Client: What is the target?

Consultant: A HicB family antitoxin from Lachnospiraceae, part of a type II toxin-antitoxin system. The site spans strands, including Ala31 to Ser33, nearby loops and a helix carrying Leu47.

Client: The target sequence is: MEKGNCYIYPAILTYEPQQEISVVFPDLNCATSGVDEKDAINSARELLECVLCGLKADNEDIPKPTNISDIKLKSNEKAVLIDFKC

The starting nanobody is: QVQLVESGGALVQPGGSLRLSCAASGFSIKYYVIRWYRQAPGKEREWVAGMNTASGRTSYEDSVKGRFTISRDDARNTVYLQMNSLKPEDTAVYYCNVLITGEYWGQGTQVTVSS

This is the structural model for those sequences.
């Protein structure tokens, strides 16, 4: 299988009491969650794959990622990079 | 445009059951985190239950675990909260919420549990 494009998008993790850690992709209009940080990142990678594969299958433009340095974070938020095919 | 409309709130006796609906429009519920919150008189709004629709995973606040069940109907683009064994302390306005690029909230539906 020939190498495809590497996709890297910023995701915002939100920590709230009693809830799973929420993960939002600001560029892809989607979200997921996990029971802890490791699970949240795993779930985000799976979601990124699903969304990107869906956009390609529908011949839709793939949004360009926002620079992680441009993301304004609240005190209970953390920004991470999520990759697919890298 | 994204819109959420809650329904199904009613007056019910302790021990009773209700099913709340959250009808979504302007998006498909497949790839999101959908949540139920409630706000009792004079209290802060609190999280009750959540669903990661991509994985199908559900989670519940401790006081409702085993009594409340969140589910969905993709054909109707609707999320439900089945509330069983209702107690007076469950009295609140119930809101649904979807996490997309931001949070979107419905108008709320009143649930009253009293004898």
């Amino acid at each position: 299988m020939e190498k495809g494009n590497c996709y890297i998008y910023p995701a915002i993790l939100t920590y709230e009491p009693q809830q799973e850690i929420s993960v939002v992709f600001p560029d892809l209009n989607c979200a997921t969650s996990g029971v802890d940080e490791k699970d949240a990142i795993n779930s985000a990678r799976e979601l990124l794959e699903c969304v990107l594969c869906g956009l390609k299958a529908d011949n839709e433009d793939i949004p360009k990622p926002t620079n992680i340095s441009d993301i304004k974070l609240k005190s209970n938020e953390k920004a991470v990079l999520i990759d697919f095919k890298c | 445009q994204v819109q959420l409309v809650e329904s199904g709130g009613a007056l019910v006796q302790p021990g009773g059951s209700l099913r709340l609906s959250c009808a979504a429009s302007g998006f498909s519920i497949k790839y999101y985190v959908i949540r139920w919150y409630r706000q009792a008189p004079g209290k802060e709004r609190e999280w009750v239950a959540g669903m990661n629709t991509a994985s199908g995973r559900t989670s519940y606040e401790d006081s409702v675990k085993g009594r409340f069940t969140i589910s969905r109907d993709d054909a109707r683009n609707t999320v439900y909260l089945q509330m069983n064994s209702l107690k007076p302390e469950d009295t609140a306005v119930y809101y649904c919420n979807v996490l997309i690029t931001g949070e979107y909230w419905g108008q709320g539906t009143q649930v009253t549990v009293s004898s």

Consultant: Numbering runs sequentially along each chain, with no antibody scheme. Nothing here is assayed; all structures and effects on binding are a model's predictions.

Client: In the opening round, does T101R make the binder less effective?

Consultant: Yes, it is predicted to be less effective. Thr101 in CDR3 hydrogen-bonds to target Asn29, whereas the arginine variant cannot be placed reliably. The long side chain may fit poorly here.

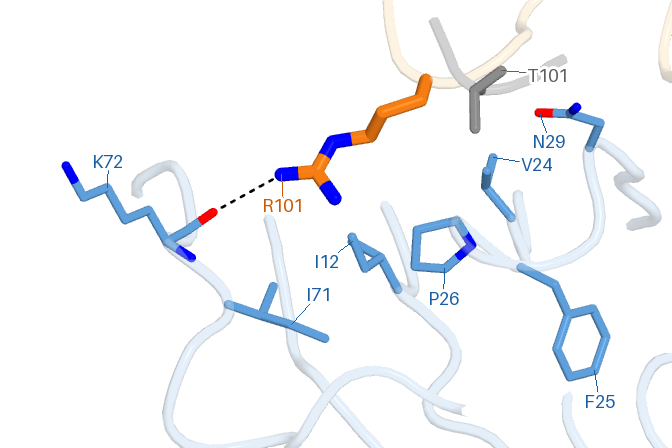
T101R near target Pro26 and Asn29, with the old side chain gray, the new one orange and target residues blue. Throughout, dashed lines are the polar contacts of just the one model drawn; only those that persist from model to model count as bonds in the text.

Client: Will R35K let it engage the target more strongly?

Consultant: Yes, far more strongly in the model. Arg35 in CDR1 hydrogen-bonds to target Gln19. Lysine keeps that bond and adds a salt bridge to target Glu16, perhaps because its compact charged tip fits better. Binder Thr101 trades its hydrogen bond for packing, and Tyr32 leaves target Cys30. This becomes the incumbent, the best design so far and the base for further mutations.

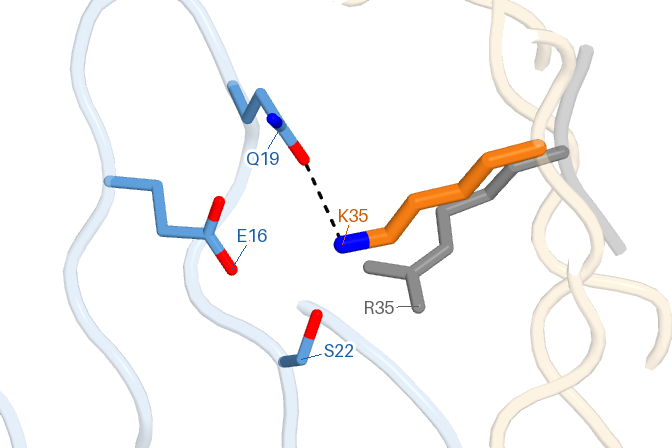
R35K with target Glu16, Gln19 and Ser22.

Client: L99R: good idea or bad idea for binding?

Consultant: Bad idea; predicted binding drops. Leu99 in CDR3 rests against target Val24. Arginine does too, adding a hydrogen bond to Thr14 and salt bridges to Glu16 and Glu77. However, binder Val33 and Thr101 lose packing, and burying a charge may cost more than the new bonds repay.

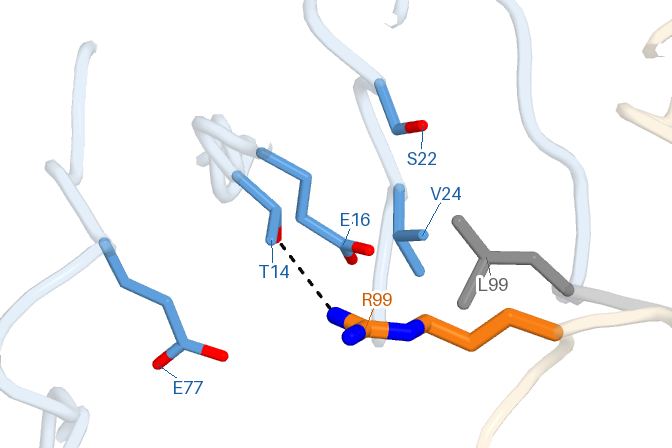
L99R with target Thr14, Glu16, Val24 and Glu77.

Client: Does Y31F weaken binding?

Consultant: No, computed binding looks unaffected, so the incumbent stays. Either ring at this CDR1 position lies against target Leu47, Cys50 and Val51, while the backbone hydrogen-bonds to that of Ala31. The hydroxyl seems dispensable.

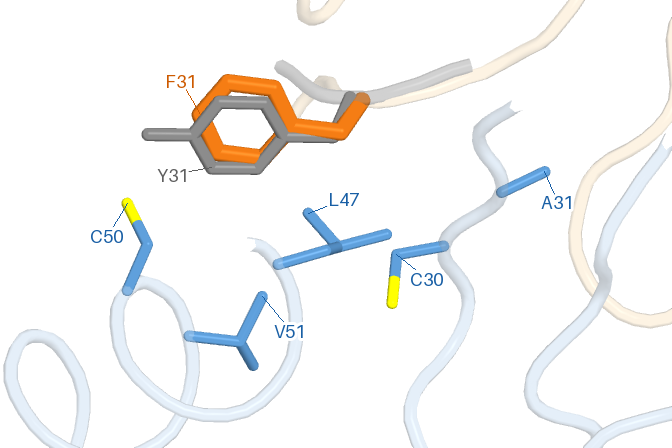
Y31F with target Ala31, Leu47, Cys50 and Val51.

Client: Does N52I render the binder less effective?

Consultant: Yes, far less, by prediction. Asn52 in CDR2 hydrogen-bonds to target Thr32 and Ser33. Isoleucine's side chain cannot make such bonds, and no dependable binding arrangement emerges.

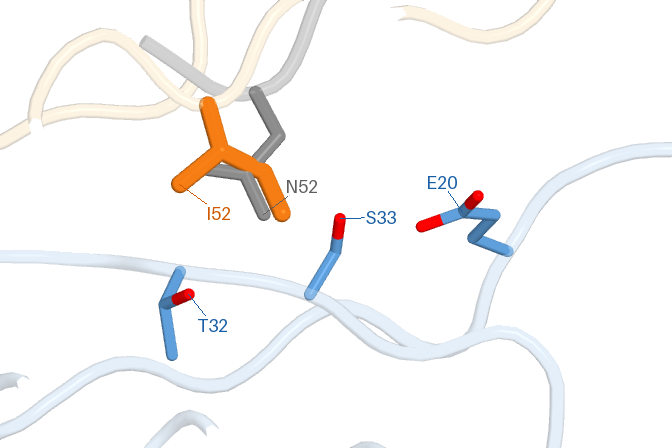
N52I with target Thr32 and Ser33.

Client: Will N52R make it engage more strongly?

Consultant: No, it is expected to engage much less strongly. Asparagine's bonds to the target strand give way to an uncertain placement. Arginine can donate hydrogen bonds, but is probably too long here.

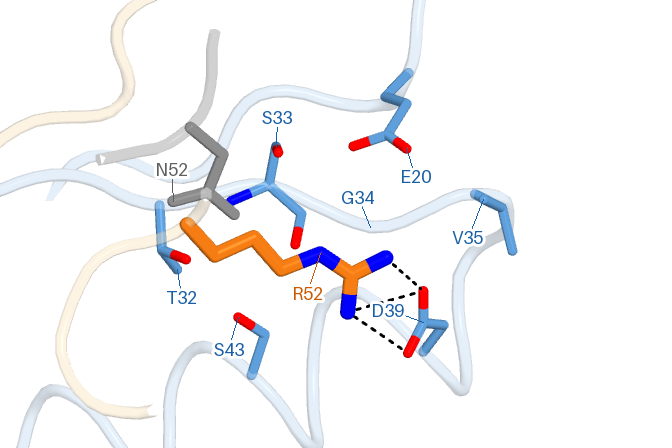
N52R with target Thr32, Ser33 and Asp39.

Client: Is R57A good or bad for binding?

Consultant: Bad; modelled binding falls sharply. Arg57 in CDR2 forms salt bridges with target Glu20 and Asp39, leans on Glu20 and Val35, and bonds to the Ser33 backbone. Alanine lacks that reach, and the complex becomes uncertain.

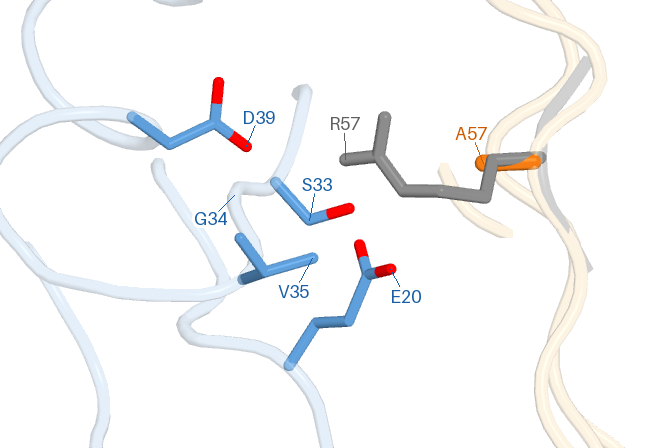
R57A laid onto the earlier design's pose, with target Glu20, Ser33, Val35 and Asp39.

Client: Does N52S weaken binding?

Consultant: No, predicted binding holds, and the incumbent remains. Serine keeps the hydrogen bond to target Thr32 but loses Ser33, while binder Thr101 regains its bond to target Asn29. A small, neutral, polar residue appears sufficient.

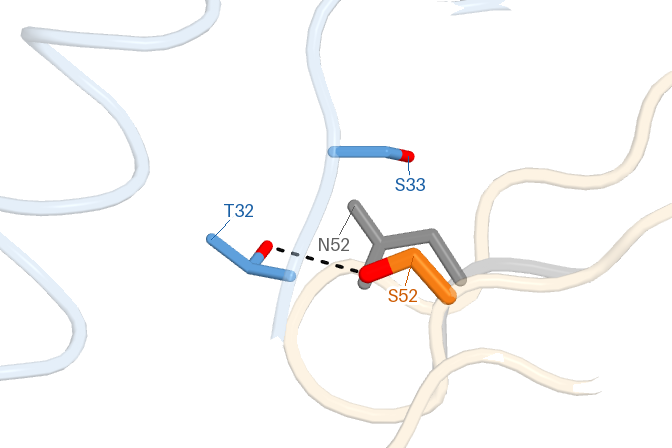
N52S with target Thr32 and Ser33.

Client: Does A54F leave the binder less effective?

Consultant: No, more effective in the model. Ala54 in CDR2 only grazes target Thr32. Phenylalanine settles against it and reaches Glu46, Leu47 and Cys50 on the helix, plausibly covering nonpolar surface that alanine leaves open. This is the new incumbent.

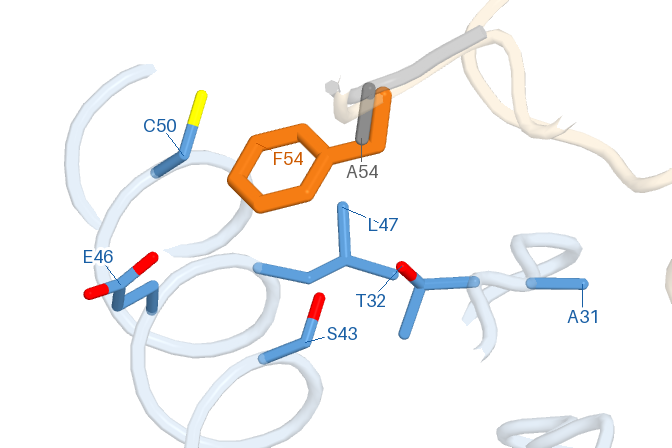
A54F with target Thr32, Glu46, Leu47 and Cys50.

Client: Will R57K strengthen engagement?

Consultant: No, predicted engagement is far weaker. Arginine's salt bridges to target Glu20 and Asp39 disappear, and lysine finds no lasting contact. Positive charge alone seems insufficient.

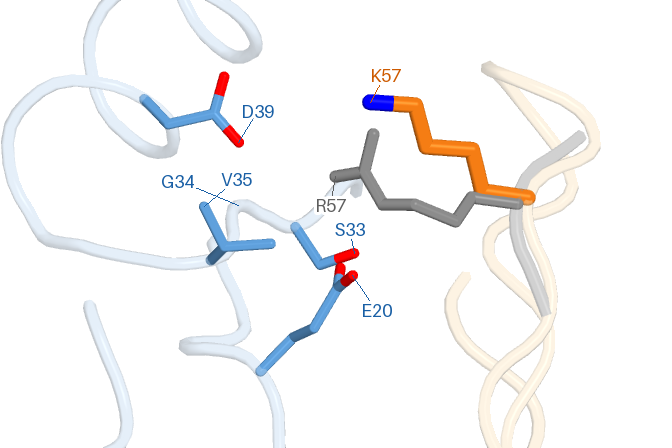
R57K with target Glu20 and Asp39.

Client: And R57G, good idea or bad?

Consultant: Bad idea; expected binding drops steeply. Glycine has no side chain to replace arginine's packing and salt bridges, and may loosen the loop. Binder Tyr32 gains contact with target Asn29, apparently without compensating.

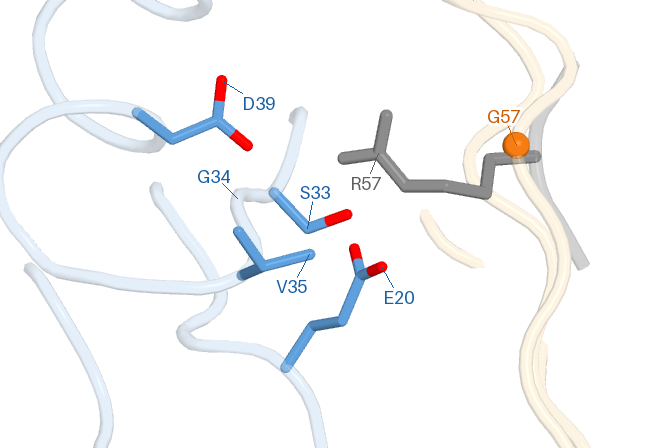
R57G with target Glu20 and Asp39.

Client: This round combines Y32K, R57F and T101S. Do they weaken binding?

Consultant: No, they are predicted to strengthen it, and all pass into the new incumbent. Tyr32 in CDR1 only brushes target Ala31, whereas Lys32 bonds to the Asn29 backbone and nestles against Cys30. Phe57 gives up the salt bridges but still lies against target Glu20. Ser101 touches target Asn29 more lightly than threonine does. This round alone cannot assign credit, but it shows that arginine at 57 is replaceable in this combination.

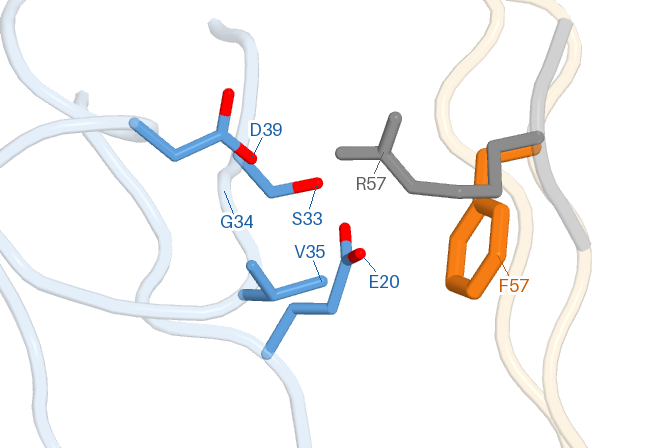
R57F with target Glu20, Val35 and Asp39.

Client: Does N52M make the binder less effective?

Consultant: Yes, much less, according to the prediction. Asparagine's hydrogen bonds to target Thr32 and Ser33 give way to a complex with no trustworthy orientation. Methionine is probably too large and nonpolar.

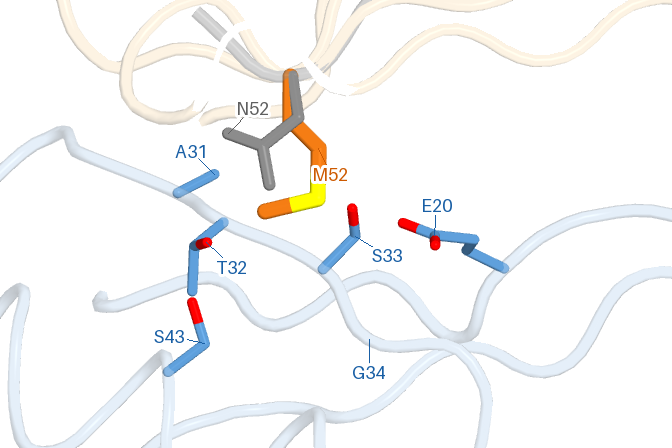
N52M laid onto the earlier design's pose, with target Thr32 and Ser33.

Client: Will K32Y let it engage more strongly?

Consultant: No, far less strongly in the model. Tyrosine keeps lysine's contacts with target Asn29 and Cys30 and adds a backbone bond to Ala31, though framework Trp47 leaves target Gln18. The contacts do not explain so large a drop, but this reversal shows that Lys32 matters in the incumbent.

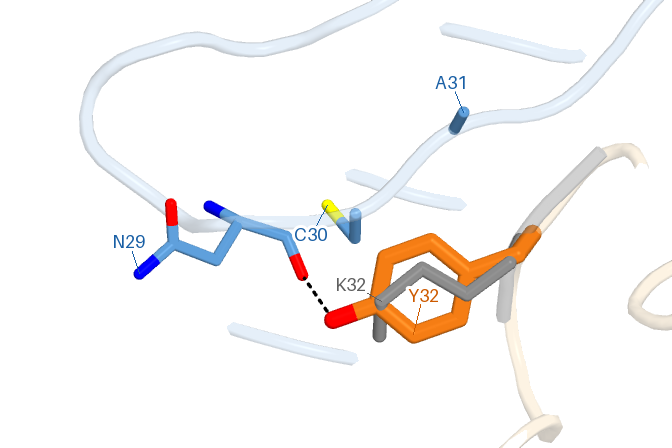
K32Y with target Asn29, Cys30 and Ala31.

Client: F57L: good or bad?

Consultant: Neither, really. Predicted binding holds steady, and the incumbent keeps phenylalanine. The ring rests on target Glu20, while leucine only skims it, so close packing there seems optional in this background.

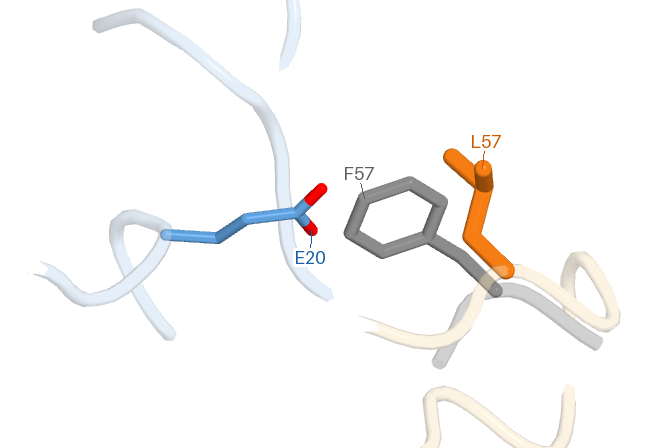
F57L with target Glu20.

Client: Does N52D weaken binding?

Consultant: Yes, greatly, as computed. Aspartate loses the bonds to target Thr32 and Ser33 and lies against Leu47 instead. Binder Trp47 loses target Gln18, and binder Glu103 its salt bridge to target Lys74. The size is similar, so the negative charge or the lost hydrogen-bond donor may be responsible.

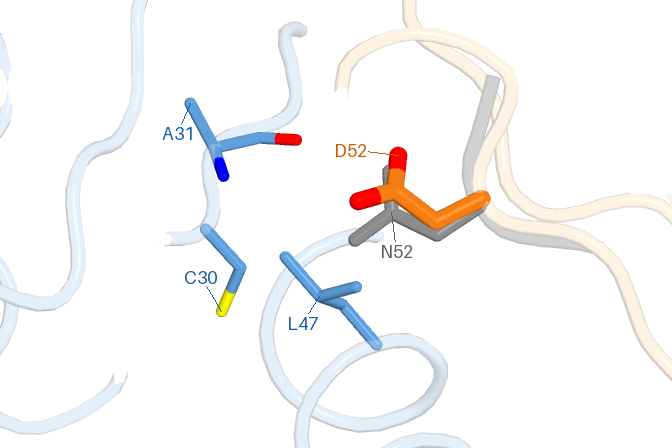
N52D with target Cys30, Ala31 and Leu47, the old binder laid onto the new pose.

Client: Which design is best overall?

Consultant: The one carrying Y32K, R35K, A54F, R57F and T101S. It is predicted to bind far better than the start, with a confidently modelled interface.

Its sequence is: QVQLVESGGALVQPGGSLRLSCAASGFSIKYKVIKWYRQAPGKEREWVAGMNTFSGFTSYEDSVKGRFTISRDDARNTVYLQMNSLKPEDTAVYYCNVLISGEYWGQGTQVTVSS

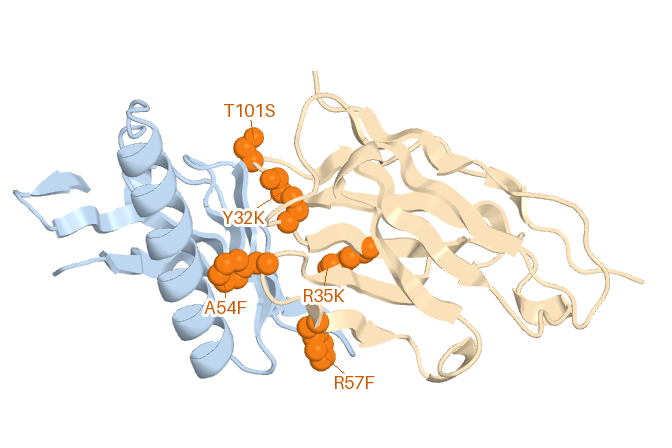
The whole final complex, target pale blue and binder pale orange, with side chains that differ from the start as orange spheres.

Client: What does this target want from a binder?

Consultant: The predictions favor CDR1 and CDR2 lying along the target's Asn29 to Ser33 stretch. Binder position 52 needs a small, neutral hydrogen-bonding residue, asparagine or serine, facing Thr32. Aromatic rings at binder 31 and 54 cover the helix around Leu47 and Cys50.

Lysine is favored over tyrosine at binder 32 in the final background, and over arginine at 35, where it bonds to target Gln19; its Glu16 salt bridge is absent from the final model. Binder Leu99 suits target Val24. At binder 57, beside target Glu20, arginine serves, as do phenylalanine and leucine alongside Lys32 and Ser101.

The predictions argue against bulky, nonpolar or acidic residues at 52, arginine at 99 or 101, and replacing Arg57 with alanine, glycine or lysine.